The starting design was a 79-residue minibinder that laid two helices and part of a small sheet against a largely helical surface of its target, HNS binding protein.

The target sequence was: MAKTLKLNVSFPMSVVVNTETCKGLEVARAAAREAIKQGTTNGNKRDFMLNVFASDKTTEEVLEIIIRSGVRQLVREELTREMTNDETRATVGDIKVSFEDSSVLARSCDCNACFECKIARGGSDE

The starting binder was: QNSDSYLEESEDGKRIILHLRDGSKISIDKEKIKSIAELFLETSDQMKKLDGMSDYKKFLIYARYGREIAELFEEYQSQ

The predicted pose of the binder on its target:
């Protein structure tokens, strides 16, 4: 009879974004806002990065949203790939990321239209 | 120090002024920012077609573009 093991995994992580990268981010955010202002979002109106960059959030808030989404994507993909074979099948559920020193609300997005919200709904890869 | 980055429009309406957290300013001609916005969108479309392109990697690419652009504009503004 097959055995099913259900577990939860957590670990601490630190990500440092240097000053020059933060400056580049703010320039890219200006470009994103201009793109939306001009209505040149052909096929991109639901683009996660475009909407996060163009938002009125702080640099720190934007970084937290992006890093959370990136970590969720990378961990889900790598664990599923490594642990799914002829002997075992891994299903990765909802990956939760929290920031220790953030004054930002836990929610990064409250819509059903953005890429992050689509990922948060289930374990299926899109 | 306590304030985040923000945008304002120049008095003559021809430039966008980006105020950074460290108090520095980057002034960008509106026509140039429009071209950058179009490139941003084209880059976004191309990255959606690539397998394995996480939001972290996309962020790195956009931030590198932004840094290179900022350095070019800073050079143009000096005498």
């Amino acid at each position: 009879m097959a055995k099913t093991l259900k577990l939860n995994v957590s670990f601490p992580m630190s990500v440092v974004v240097n000053t020059e990268t933060c400056k580049g981010l703010e320039v890219a955010r200006a470009a994103a806002r201009e793109a939306i202002k001009q209505g040149t979002t052909n096929g991109n109106k639901r683009d996660f990065m475009l909407n996060v960059f163009a938002s009125d959030k702080t640099t720190e808030e934007v970084l937290e949203i992006i890093i959370r989404s990136g970590v969720r994507q990378l961990v889900r993909e790598e664990l599923t790939r490594e642990m799914t074979n002829d002997e075992t099948r891994a299903t990765v559920g909802d990956i939760k990321v929290s920031f220790e020193d953030s004054s930002v609300l836990a929610r990064s997005c409250d819509c059903n239209a953005c890429f992050e919200c689509k990922i948060a709904r289930g374990g299926s890869d899109e | 120090q306590n304030s985040d980055s923000y945008l304002e429009e120049s008095e003559d309406g021809k430039r966008i002024i980006l105020h950074l957290r460290d108090g520095s300013k980057i002034s960008i001609d509106k026509e140039k920012i429009k071209s950058i916005a179009e490139l941003f969108l084209e880059t976004s479309d191309q990255m959606k077609k690539l397998d394995g392109m996480s939001d972290y990697k996309k962020f790195l690419i956009y931030a590198r573009y932004g840094r290179e652009i900022a350095e070019l504009f800073e050079e143009y503004q000096s005498q």

On the binder's first helix, Phe40 rested among target Ala28, Ala32, Leu50 and Phe53. On its second, Phe59 met target Thr21, Leu25, Leu63 and Ile66. Every structure and binding effect here was computed, not measured. Each step was compared with the baseline, the best design up to that point.

It seemed that Asp55→Ile, in the binder's second helix, was unfavorable to predicted binding. The aspartate had touched target Phe48 and Met49 and hydrogen-bonded to Ser69 and Gln73. Isoleucine cannot make those side-chain bonds, which may explain why the variant had no reliable pose.

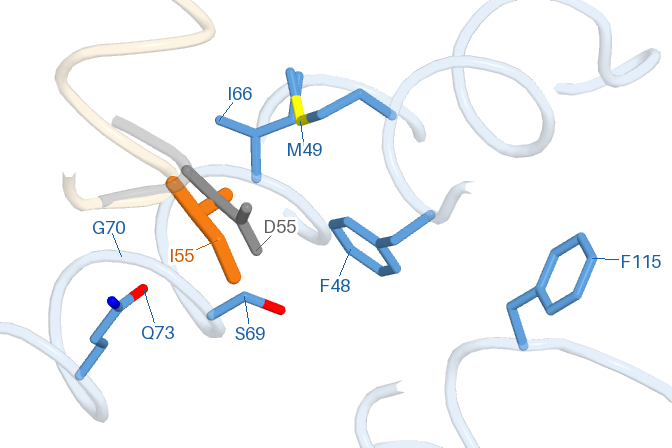
Asp55→Ile near target Phe48, Met49, Ser69 and Gln73, with the old side chain gray, the new one orange and the target blue. Only one of the repeated predictions is pictured each time, with dashes for its possible hydrogen bonds; the text goes by what most predictions agree on, which may be fewer bonds.

The Ile69→Val variant, altered in the same helix, was expected to bind on par with the baseline. Valine, one carbon shorter, still lay against target Val27, although binder Lys48 lost its salt bridge to target Asp47. Isoleucine stayed.

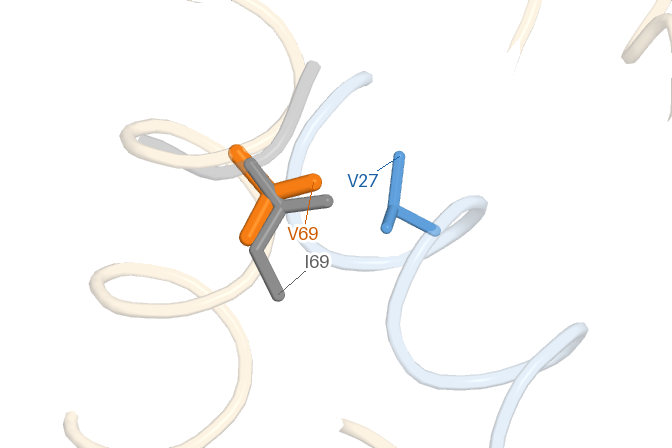
Ile69→Val beside target Val27.

Together, Asp55→Glu and Tyr56→Arg placed far below the baseline in the predictions. No dependable pose emerged. Glutamate may have reached too far for target Ser69 and Gln73, or arginine may have suited target Ile67 poorly compared with the tyrosine ring. The pair left this unresolved.

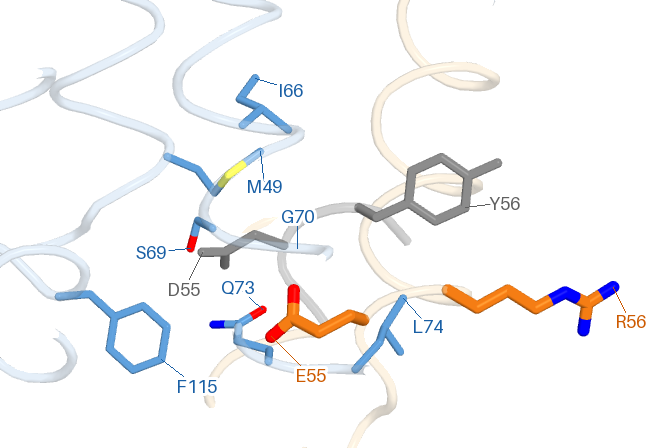
Asp55→Glu and Tyr56→Arg, laid onto the earlier design's pose, near target Met49, Ser69, Gln73 and Leu74.

Ala63→Tyr, also in the second helix, appeared highly unfavorable to modelled binding. Alanine had only grazed target Thr21, Gly24 and Leu25, and with tyrosine the binder's placement became uncertain. The gap was probably too narrow for a ring.

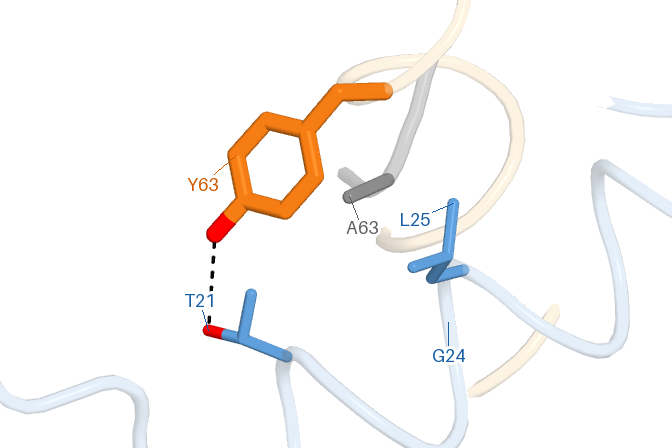
Ala63→Tyr facing target Thr21, Gly24 and Leu25.

A variant with Leu18→Ile and Asp55→Lys was predicted to bind much more weakly. Leu18, on the second strand, had covered target Glu26 and Val27, while lysine reversed the charge beside target Ser69 and Gln73. No convincing pose remained. Losing the aspartate was a plausible cause, but was not tested alone here.

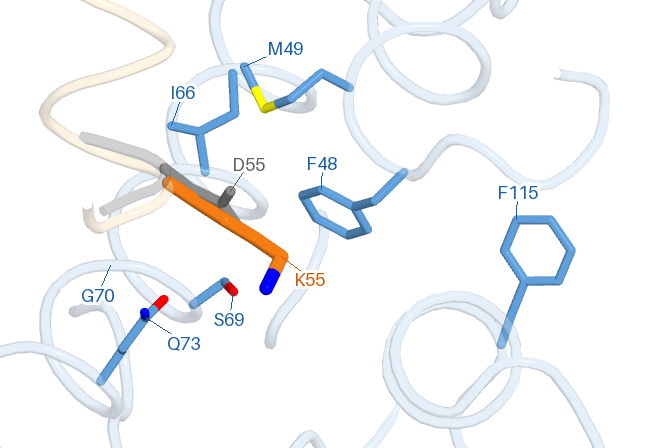
Asp55→Lys near target Met49, Ser69 and Gln73.

Computed binding put Asp4→His with Tyr56→Phe below the baseline. In the binder's opening loop, histidine still touched target Thr58 but lacked the aspartate's hydrogen bonds to Thr59. Phenylalanine kept the contact with target Ile67, so the lost bonds were the more visible suspect.

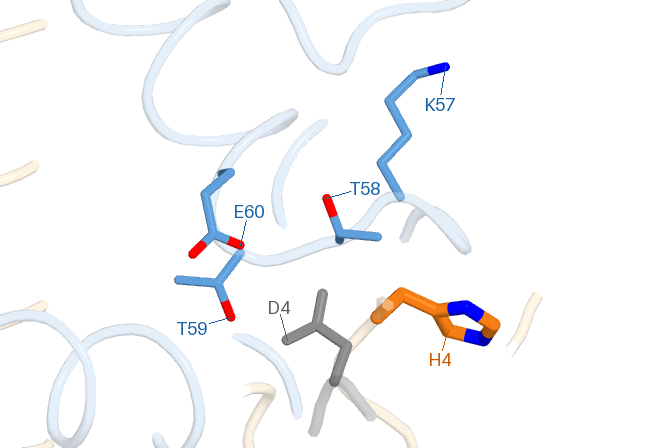
Asp4→His near target Thr58 and Thr59.

It seemed that Ile36→Leu, in the first helix, favored predicted binding, and it entered the baseline. Isoleucine had scarcely reached target Ala31, whereas leucine settled against it, and binder Ile28 gained contact with target Val27. Branching farther from the backbone probably fitted this nonpolar patch better.

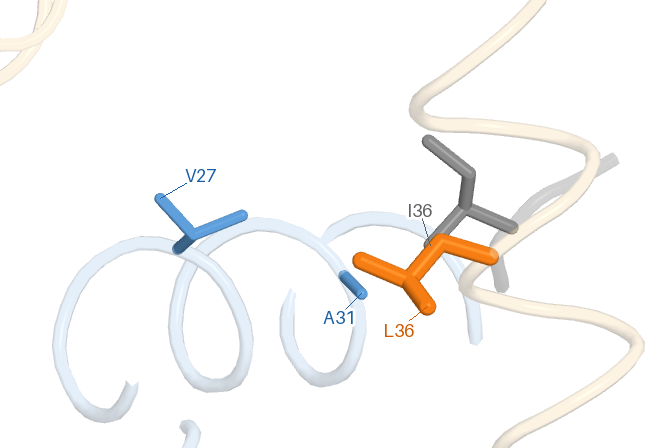
Ile36→Leu beside target Val27 and Ala31.

The variant combining Asp45→Asn and Ala63→Ile was expected to bind far more weakly than this baseline. Asp45, in the first helix, had been only lightly engaged with target Asn44. The binder could no longer be placed reliably, which fitted crowding at position 63 near target Gly24, though the asparagine may have contributed.

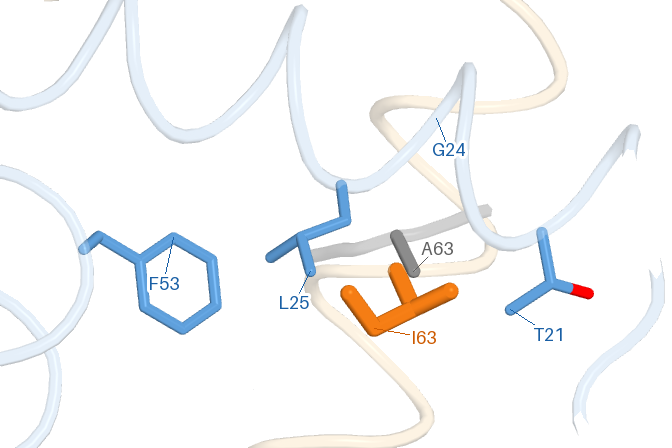
Ala63→Ile near target Thr21, Gly24, Leu25 and Phe53.

The prediction for Phe40→Tyr fell below the baseline. Tyrosine kept the ring's contacts, added target Ala31 and hydrogen-bonded to the backbone of target Leu50. But the pose shifted, and binder Ser5, Leu7 and Leu18 lost contacts with target Glu26 or Ala30. Accommodating the hydroxyl apparently cost more than its bond returned.

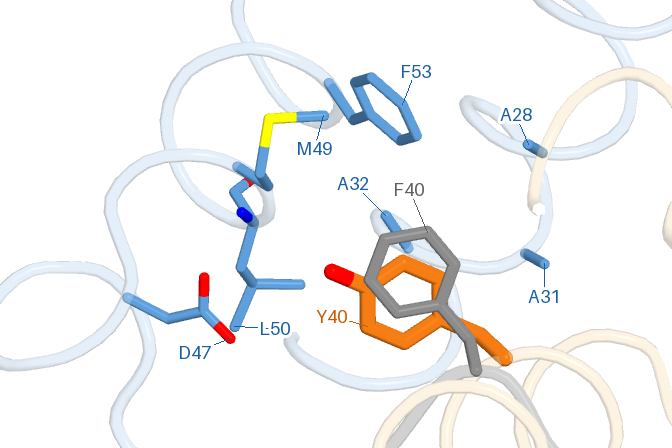
Phe40→Tyr among target Ala31, Ala32, Leu50 and Phe53.

Arg21→Trp with Tyr62→Leu appeared favorable to modelled binding, and both were carried forward. At loop position 21, arginine had found no lasting partner, while tryptophan lay against target Cys22 and Lys23. In the second helix, leucine kept target Phe53 but released Met49, and neighboring binder Ala63 now nestled against target Leu25. Either replacement could have supplied the gain.

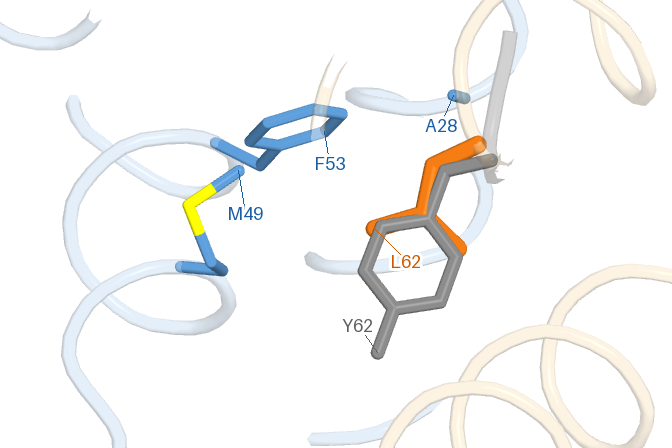
Tyr62→Leu near target Ala28, Met49 and Phe53.

The Leu62→Thr variant was predicted to bind much more weakly. Leucine had leaned on target Phe53, and threonine gave no trustworthy pose. Being short, polar and less comfortable in a helix, it presumably could not cover that ring as leucine and tyrosine had.

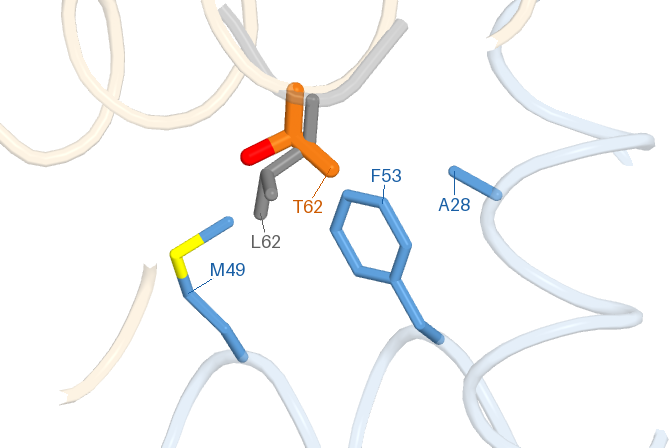
Leu62→Thr near target Met49 and Phe53.

Modelling placed Ser44→Leu, in the first helix, above the baseline, and it was kept. A hydrogen bond to target Asp47 gave way to packing against that residue. Binder Phe40 gained target Ala28 and Ala31, and binder Asp45 bonded to target Asn44, though binder Ile28 and Leu36 lost contacts. Covering more surface seemed to be worth more than serine's bond.

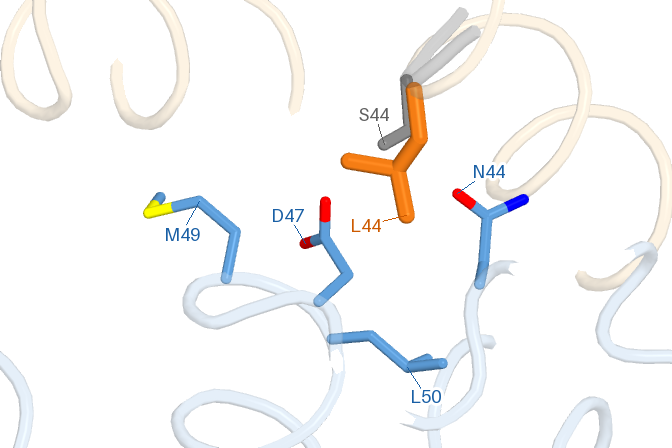
Ser44→Leu near target Asn44, Asp47 and Leu50.

It seemed that Leu7→Tyr with Lys48→Phe was strongly unfavorable to predicted binding. On the first strand, tyrosine leaned on target Arg33, which leucine had only brushed. In the first helix, phenylalanine gave up lysine's hydrogen bond to target Asn44 and found no stable partner. Binder Glu74 also lost its salt bridge to target Lys23. Neither replacement could be singled out.

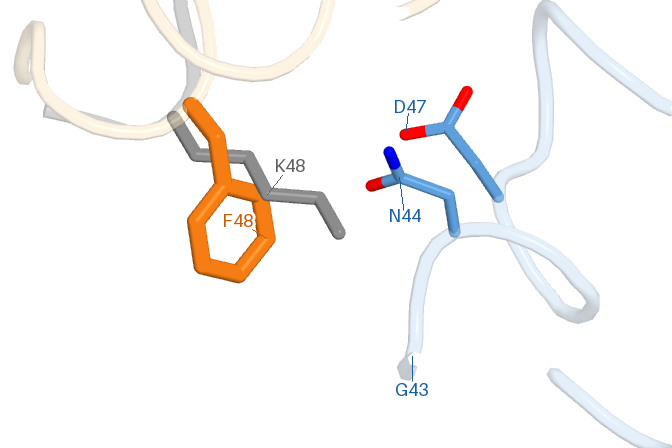
Lys48→Phe near target Gly43, Asn44 and Asp47.

The Ala37→Ser variant, again in the first helix, was expected to bind far more weakly. Serine still touched target Glu34 and Ala35, but binder Ser5, Leu18 and Leu20 lost contacts with target Glu26, Val27 and Lys23, respectively. A hydroxyl may have been awkward in so close a fit, although the local contacts did not explain so large a drop.

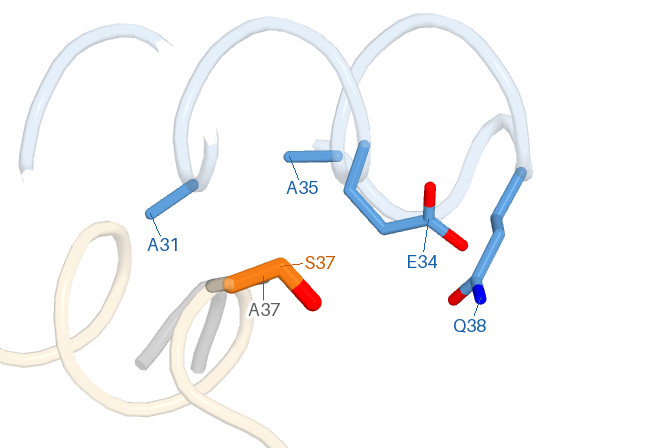
Ala37→Ser near target Ala31, Glu34 and Ala35.

The computed result put Ile16→Leu with Asp29→Pro above the baseline, and both were retained. These positions, on the second and third strands, had no persistent target contact before or after. Elsewhere, binder Ile28 regained target Val27 and binder Leu36 and Ala37 met target Ala31, while binder Ile33 and Phe40 each lost a contact. The benefit was probably indirect, perhaps through how the sheet supported the first helix.

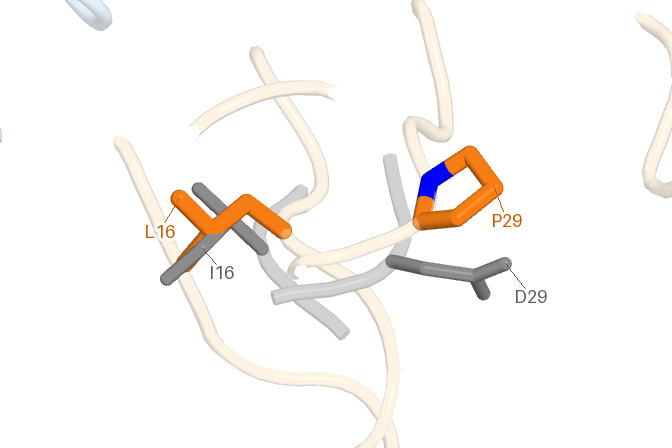
Ile16→Leu and Asp29→Pro, with no target residue close enough to be drawn.

Lys48→Glu appeared inconsequential for modelled binding, and lysine stayed. The hydrogen bond to target Asn44 disappeared, and the new negative charge sat near target Asp47. That this mattered so little suggested the lysine's bond was dispensable.

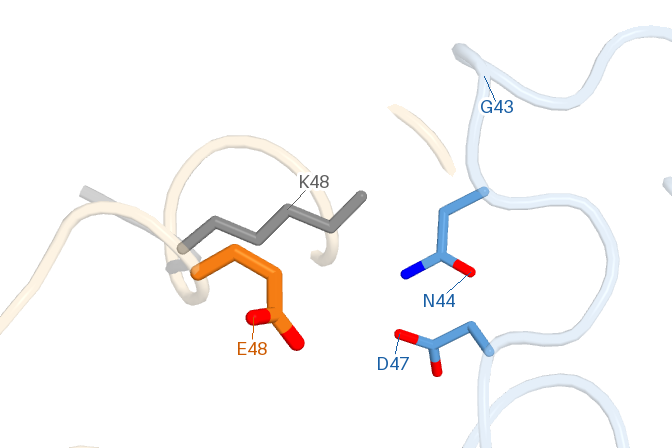
Lys48→Glu near target Asn44 and Asp47.

The Ile69→Leu variant was predicted to bind more weakly. Leucine only skimmed target Val27, and binder Ile28 lost that residue too. Since valine had been tolerated, this position seemed to prefer a side chain branched close to the backbone.

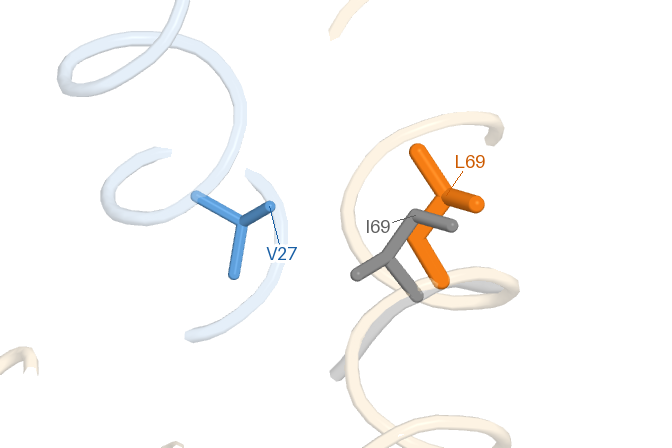
Ile69→Leu beside target Val27.

Modelling set Ala37→Arg far below the baseline. Arginine hydrogen-bonded to target Gln38 but lost Ala31, while binder Leu18 came away from target Glu26 and Val27, and binder Leu20 from target Lys23. As with serine, exceeding alanine's size seemed to loosen the sheet's hold.

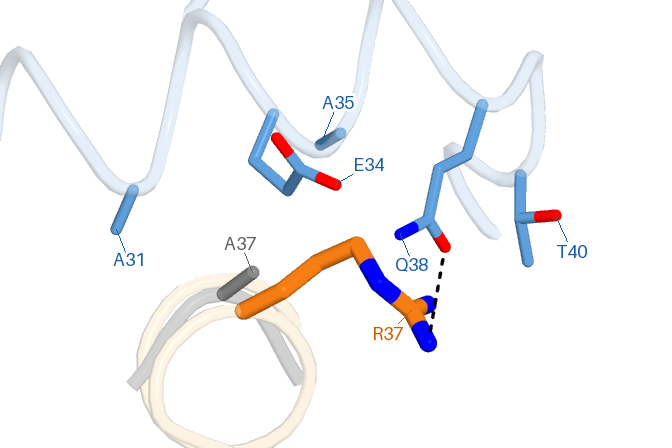
Ala37→Arg near target Ala31, Glu34, Ala35 and Gln38.

The best design overall carried Ile16→Leu, Arg21→Trp, Asp29→Pro, Ile36→Leu, Ser44→Leu and Tyr62→Leu. Its predicted binding was far better than the starting design's, and its interface was modelled with confidence.

Its sequence was: QNSDSYLEESEDGKRLILHLWDGSKISIPKEKIKSLAELFLETLDQMKKLDGMSDYKKFLILARYGREIAELFEEYQSQ

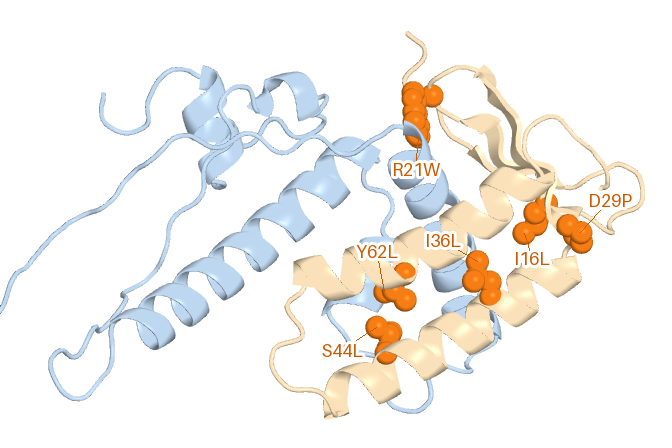
The whole final complex, with the target pale blue, the binder pale orange and the side chains that differ from the start as orange spheres.

The predictions favored a closely fitted, mostly nonpolar interface. On the binder's first helix, that meant leucine at 36 against target Val27 and Ala31, phenylalanine at 40 against target Leu50 and Phe53, and leucine at 44 over target Asp47 and Leu50. On the second, it meant a sizeable hydrophobic residue at 62 for target Phe53, and isoleucine or valine at 69 for target Val27. Binder Phe59, never varied, stayed against target Leu25, Leu63 and Ile66. Tryptophan at 21, leucine at 16 and proline at 29 were favored only as parts of pairs.

The clearest polar preference was aspartate at binder position 55, bonded to target Ser69 and Gln73, whereas position 48 accepted either charge. The predictions argued against replacing that aspartate, enlarging the binder's alanines at 37 and 63, putting threonine at 62, or adding a hydrogen bond at the expense of the surrounding fit.